Client: The target is an antitoxin Xre/MbcA/ParS-like toxin-binding domain-containing protein from Sphingomonadaceae.

Target sequence: MRQALAIAPGDVAPESPADFEAIRAAREKTARFRDDMAQRASRMFDRTDVTEMLGVTAVAIKKQRQRRQMLGVPYGAEIPYPAAQLVNGEALPNLKRLLEAFGDTHPWEQLMLLTTPVEGFSAHEETPLAILGRRPDQETLRQLVALVASWAV

Starting minibinder: MSVEELAERVVEKAIKNKLSMDDIFVLMHDTLEEDEGGEVSDEAFLAVMREVSRRLKQYERRRR

Modelled complex:
């Protein structure tokens, strides 16, 4: 029975107890990272969740991501979509302008920056996504886009 | 450790082991957890992430 449990579907079978433990430890580190990022994103939606919420096809979601209309954060073979970018089943207004301003910044870095409070846009710290959510005037939006562009590496 | 020291450690491992960006961010998170004793602060993670990204871009430019 234990030998059958030592071989996980889709994985290379471990050859020793040390190999098995190393594989488990790596999976746990990956899981902790994913959990922390999911909390930061409010929640992560898979492709099926987003297609159902937006009432569009999987191809349409892929095109929206490629056109910077939505942020998808690739991890391995999966592309989770942060819930924090959505309001009432739609992407936040002007999200595309921020995503374009990021340039070649990695999607995980974009998520971190979009969900980290910044000063200078109200009396209190707000995340860039929260600022978009309150539909700021054109000047404030221009300043936010400029801030995002300044982060582009 | 400082942001610079943590970023250097992460980048060295990333280049040596030819890690993907996904694996680099997992390594970064794990390295910060060890350095800070369990909890990863958003400020520290963002700072190290930006420094790692900067160093990796410099590395890629030098190879070209």

Consultant: All structures and binding effects here come from computational prediction, not from laboratory measurement.

Client: The first design mutates the binder's valine 26 to isoleucine. Val26 rests against the target's Lys29, Thr30, Phe33 and Tyr75.

Consultant: The calculation disfavors it, and the starting design remains the incumbent. No reliable binding mode emerges. The site may lack room for another carbon.

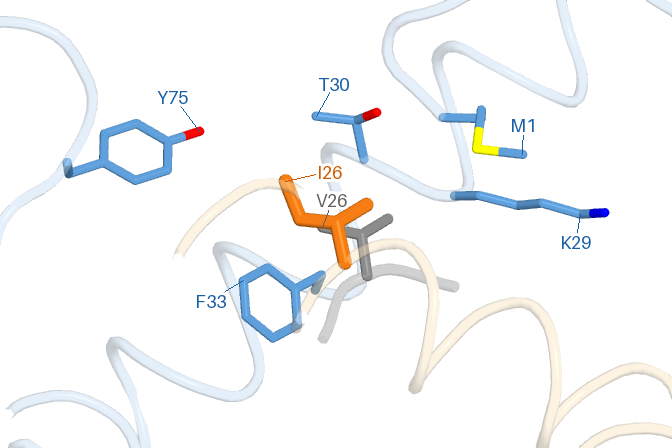
Valine 26 to isoleucine near the target's Lys29, Thr30, Phe33 and Tyr75, with the old side chain gray, the new one orange and target residues blue. Each close-up shows one of several predicted models, with close polar atoms joined by dashes; the description keeps to bonds found in a majority of the models.

Client: What about serine 53 to aspartate? The binder's Ser53 hydrogen-bonds to the target's Glu109.

Consultant: That is a large predicted loss, so it is dropped. The binder's placement becomes uncertain, probably because a hydrogen-bond donor gives way to a carboxylate that repels Glu109.

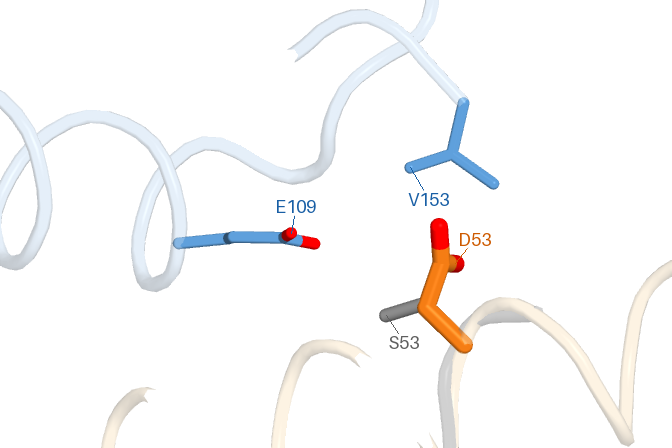
Serine 53 to aspartate, laid onto the earlier pose, with the target's Glu109 and Val153.

Client: And aspartate 22 to leucine? The binder's Asp22 touches the target's Tyr75 and hydrogen-bonds to the backbone of Gly76.

Consultant: This is expected to be a stronger binder and becomes the incumbent. The binder repositions, and Leu22 nestles among the target's Thr30, Phe33, Tyr75 and Trp108. Covering that aromatic patch with hydrocarbon seems worth more than the lost hydrogen bond.

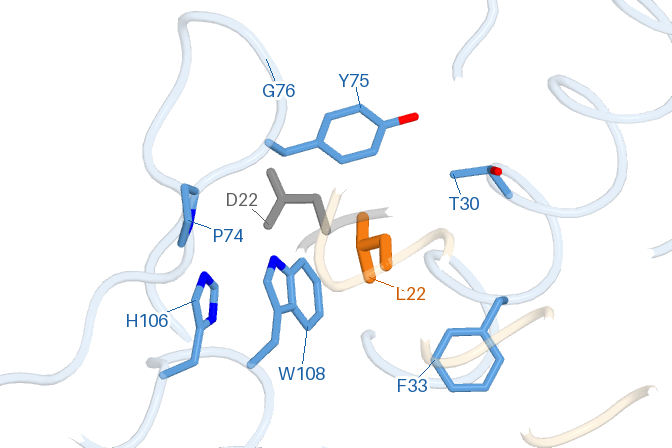
Aspartate 22 to leucine among the target's Thr30, Phe33, Tyr75, Gly76 and Trp108.

Client: How about lysine 13 to isoleucine? Lys13, in the binder's first helix, has no lasting contact with the target.

Consultant: It scores above the incumbent and replaces it, keeping Leu22. Ile13 makes no consistent contact in this model either, though the binder moves and its His29 meets the target's Phe33. The contacts offer no clear explanation.

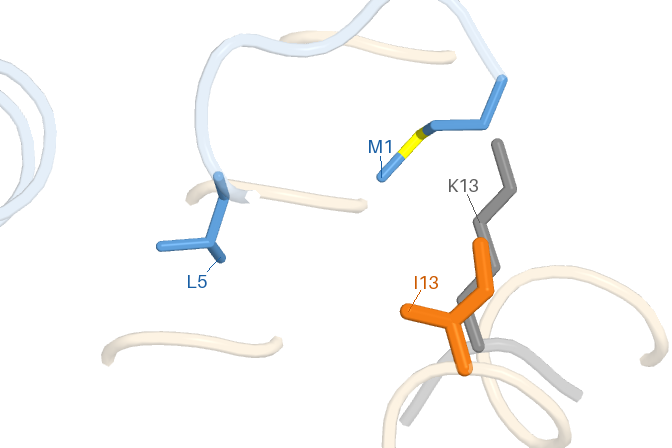
Lysine 13 to isoleucine, with the target's Met1 and Leu5.

Client: What does leucine 19 to threonine do? Leu19, in a binder loop, grazes the target's Ile7.

Consultant: It is computed to be unfavorable and is discarded. Thr19 brushes the target's Ala8, and the binder shifts, separating its His29 from the target's Phe33. Leucine may help support the binder's own fold.

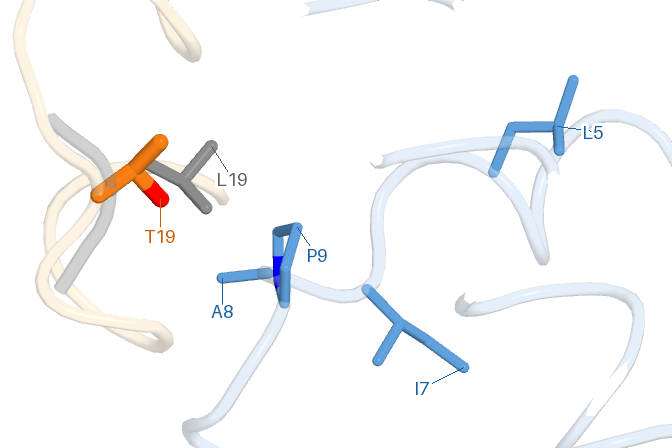
Leucine 19 to threonine near the target's Ile7 and Ala8.

Client: Consider phenylalanine 25 to tryptophan. The binder's Phe25 sits among the target's Phe33, Trp108, Glu109 and Met112.

Consultant: It scores far below the incumbent, which stays. The prediction finds no convincing arrangement, suggesting that the double ring is too bulky for this pocket.

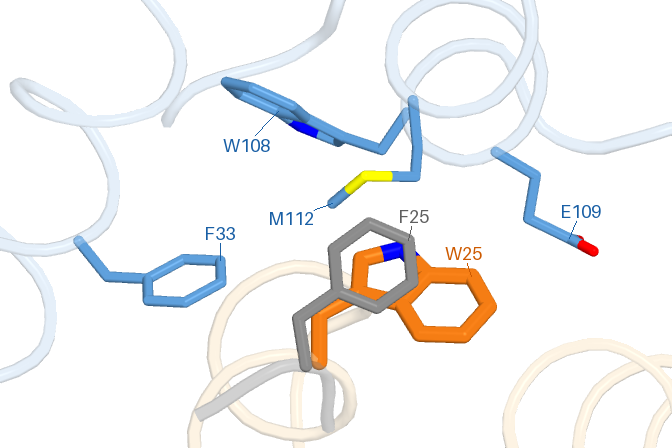
Phenylalanine 25 to tryptophan, laid onto the earlier pose, with the target's Phe33, Trp108, Glu109 and Met112.

Client: And leucine 27 to glutamate? Leu27, in the binder's second helix, does not consistently reach the target.

Consultant: A predicted loss, so leucine stays. The binder changes position, but Glu27 finds no partner. The contacts leave this unexplained, though a charge might disturb packing within the binder.

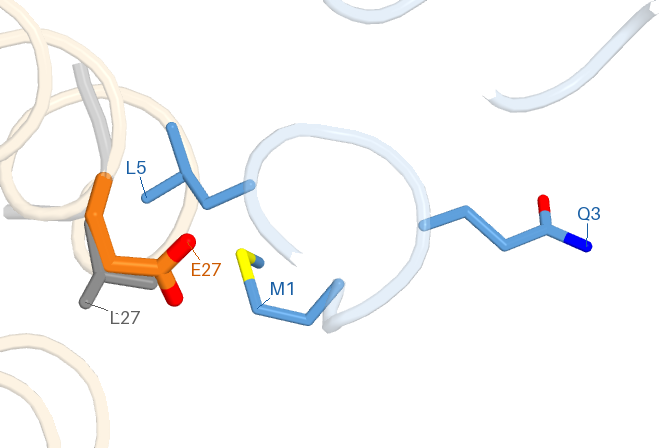
Leucine 27 to glutamate, with the target's Met1, Gln3 and Leu5.

Client: What about aspartate 23 to glutamate? The binder's Asp23 hydrogen-bonds to the target's Thr30.

Consultant: The calculation strongly favors it, and it joins Ile13 and Leu22 in the new incumbent. Glu23 lies against the target's Thr30 and Arg27, forming a salt bridge with the arginine. The extra methylene probably brings the charge within reach. The binder's Lys16, Asn17 and Lys57 also gain contacts, with the target's Glu15, Arg27 and Asp104 respectively, while a few packing contacts disappear.

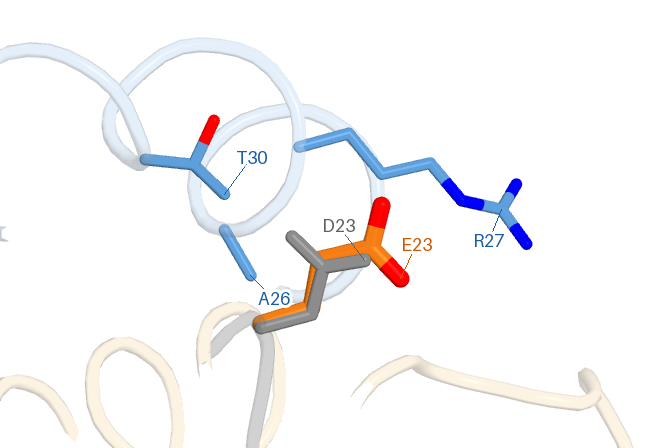
Aspartate 23 to glutamate, with the old binder laid onto the new pose, beside the target's Ala26, Arg27 and Thr30.

Client: How does asparagine 17 to alanine fare? The binder's Asn17 touches the target's Ile23 and has a backbone hydrogen bond to Arg27.

Consultant: It scores about level, leaving the incumbent in place. Ala17 keeps both interactions, so the side-chain amide appears dispensable.

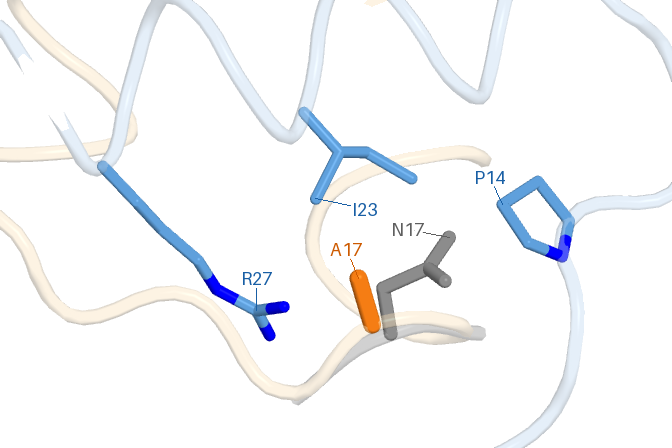
Asparagine 17 to alanine near the target's Pro14, Ile23 and Arg27.

Client: And isoleucine 24 to threonine? The binder's Ile24 has no regular partner on the target.

Consultant: Expect a weaker binder, so Ile24 is retained. Thr24 has no partner either. A smaller, polar residue may support the binder's core less well, but the interface gives no answer.

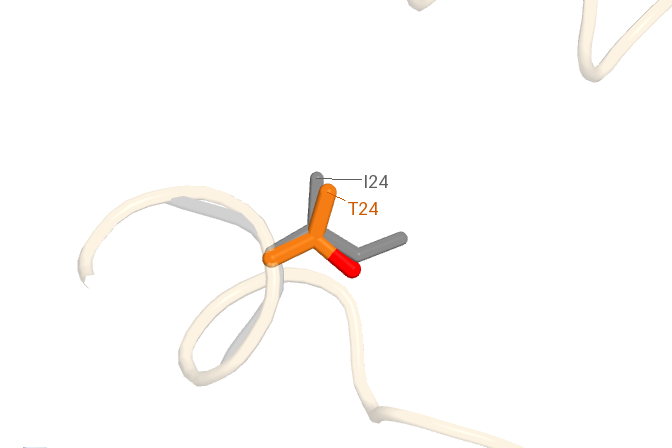
Isoleucine 24 to threonine, with no target residue close enough to draw.

Client: What about lysine 16 to arginine? The binder's Lys16 forms a salt bridge with the target's Glu15.

Consultant: The computed effect is roughly neutral, and the incumbent stands. Arg16 pairs with the target's Asp19 instead, trading one salt bridge for another to no evident advantage.

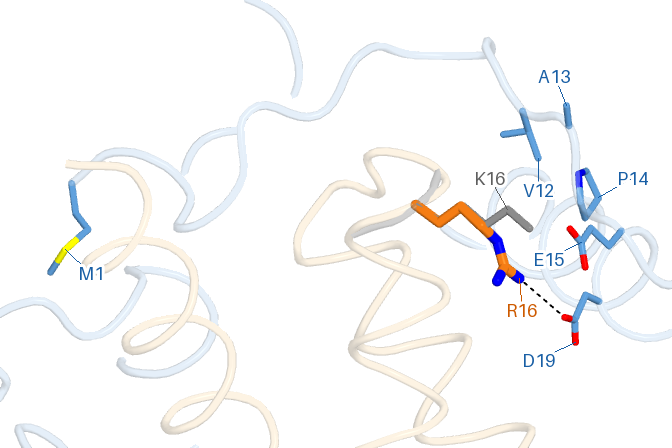
Lysine 16 to arginine near the target's Glu15 and Asp19.

Client: Take valine 26 to leucine. In the incumbent, Val26 meets the target's Ala26, Lys29 and Phe33.

Consultant: The calculation heavily disfavors it, so valine remains. Leu26 loses Phe33, and despite some gains elsewhere, the binder's Arg9 and Ile13 lose the contacts they make in the incumbent with the target's Asp19 and Ile23. As with isoleucine, the extra bulk probably keeps the helices from seating closely.

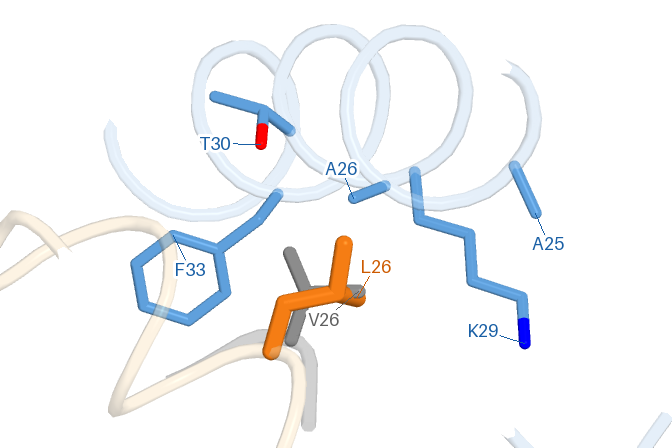
Valine 26 to leucine beside the target's Ala26, Lys29 and Phe33.

Client: And phenylalanine 25 to methionine? The binder's Phe25 still contacts the target's Phe33, Trp108, Glu109 and Met112.

Consultant: It is predicted to bind about equally well and is not adopted. Met25 keeps all those partners except Glu109. A flexible, nonpolar chain can apparently stand in for the ring.

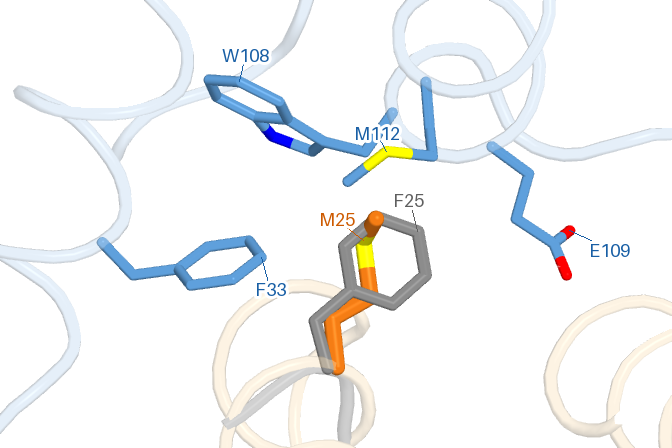
Phenylalanine 25 to methionine among the target's Phe33, Trp108, Glu109 and Met112.

Client: What about phenylalanine 25 to tyrosine, starting from the same four contacts?

Consultant: That is computed to be very unfavorable, and Phe25 stays. Tyr25 touches the target's Phe33, Trp108 and Met112 and hydrogen-bonds to the backbone of Glu109. Although other contacts appear, the binder's Met21 loses the target's Trp108 and Glu109, and its Leu46 loses Trp151. Like tryptophan, tyrosine may be too large, and burying its hydroxyl could add a cost.

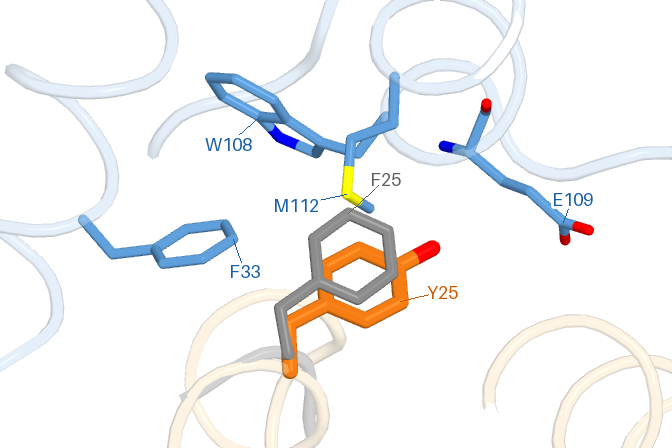
Phenylalanine 25 to tyrosine among the target's Phe33, Trp108, Glu109 and Met112.

Client: How about arginine 63 to lysine? Arg63, near the binder's C-terminus, makes no persistent target contact.

Consultant: The prediction hardly moves, and the incumbent is kept. Lys63 preserves the charge and likewise engages nothing, which likely explains the indifference.

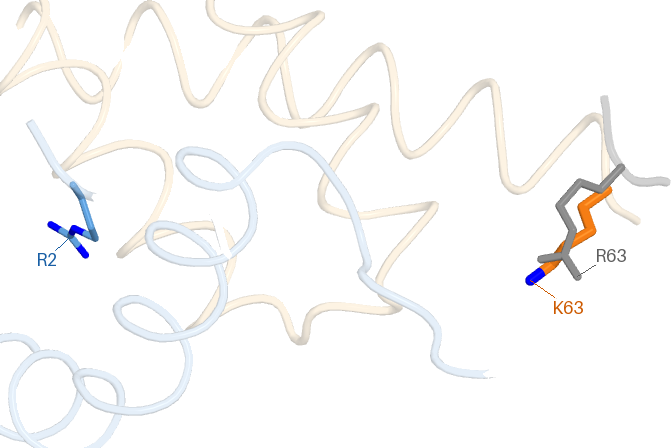
Arginine 63 to lysine, with the target's Arg2.

Client: And lysine 16 to glutamate? The binder's Lys16 is paired with the target's Glu15.

Consultant: It scores much like the incumbent, which is unchanged. Glu16 puts a negative charge near Glu15 without an apparent penalty. Together with the arginine result, this suggests the salt bridge contributes little, perhaps because water screens it.

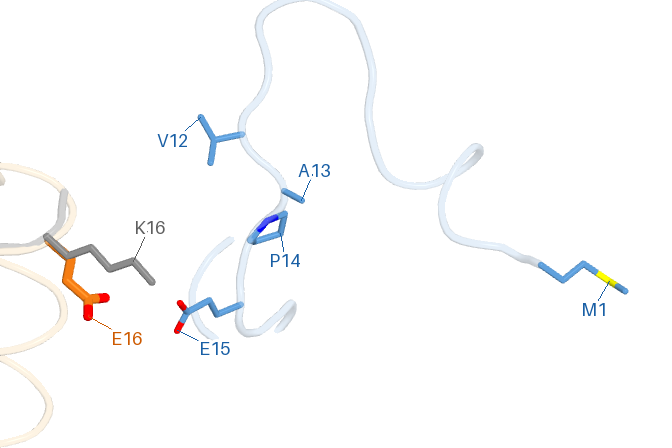
Lysine 16 to glutamate near the target's Pro14 and Glu15.

Client: Which design is best overall?

Consultant: The one combining lysine 13 to isoleucine, aspartate 22 to leucine and aspartate 23 to glutamate. It scores far above the start, with a confidently predicted interface.

Its sequence: MSVEELAERVVEIAIKNKLSMLEIFVLMHDTLEEDEGGEVSDEAFLAVMREVSRRLKQYERRRR

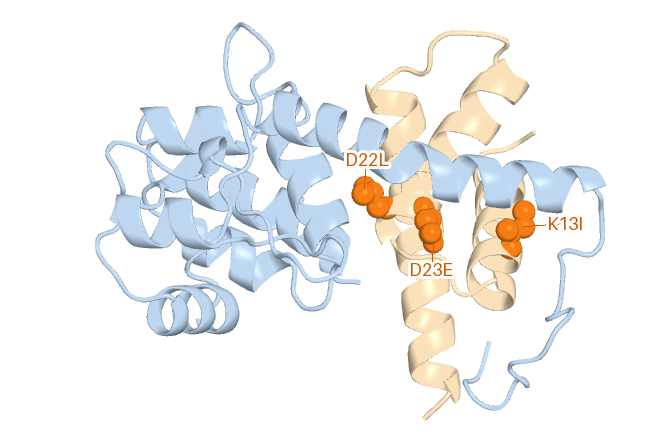
The final complex, with the target pale blue, the binder pale orange and side chains that differ from the start as orange spheres.

Client: What does this target want from a binder?

Consultant: The predictions favor closely fitted nonpolar side chains on the surface around the target's Phe33, Trp108 and Met112. On the binder, that means leucine at 22, phenylalanine or methionine at 25, and valine at 26. The binder's Met21, Phe45, Leu46 and Met49 extend that surface, though their individual contributions are untested.

Around it, the predictions favor glutamate at binder position 23 to reach the target's Arg27, and serine at 53 facing the target's Glu109. They also favor isoleucine at 13, which lies against the target's Asp19 and Ile23 in the final model. Binder positions 16, 17 and 63 tolerate the substitutions tried.

The calculations argue against enlarging the binder's Phe25 or Val26, placing an acid at 53, or making Leu19, Ile24 or Leu27 polar, even though those three have little contact with the target.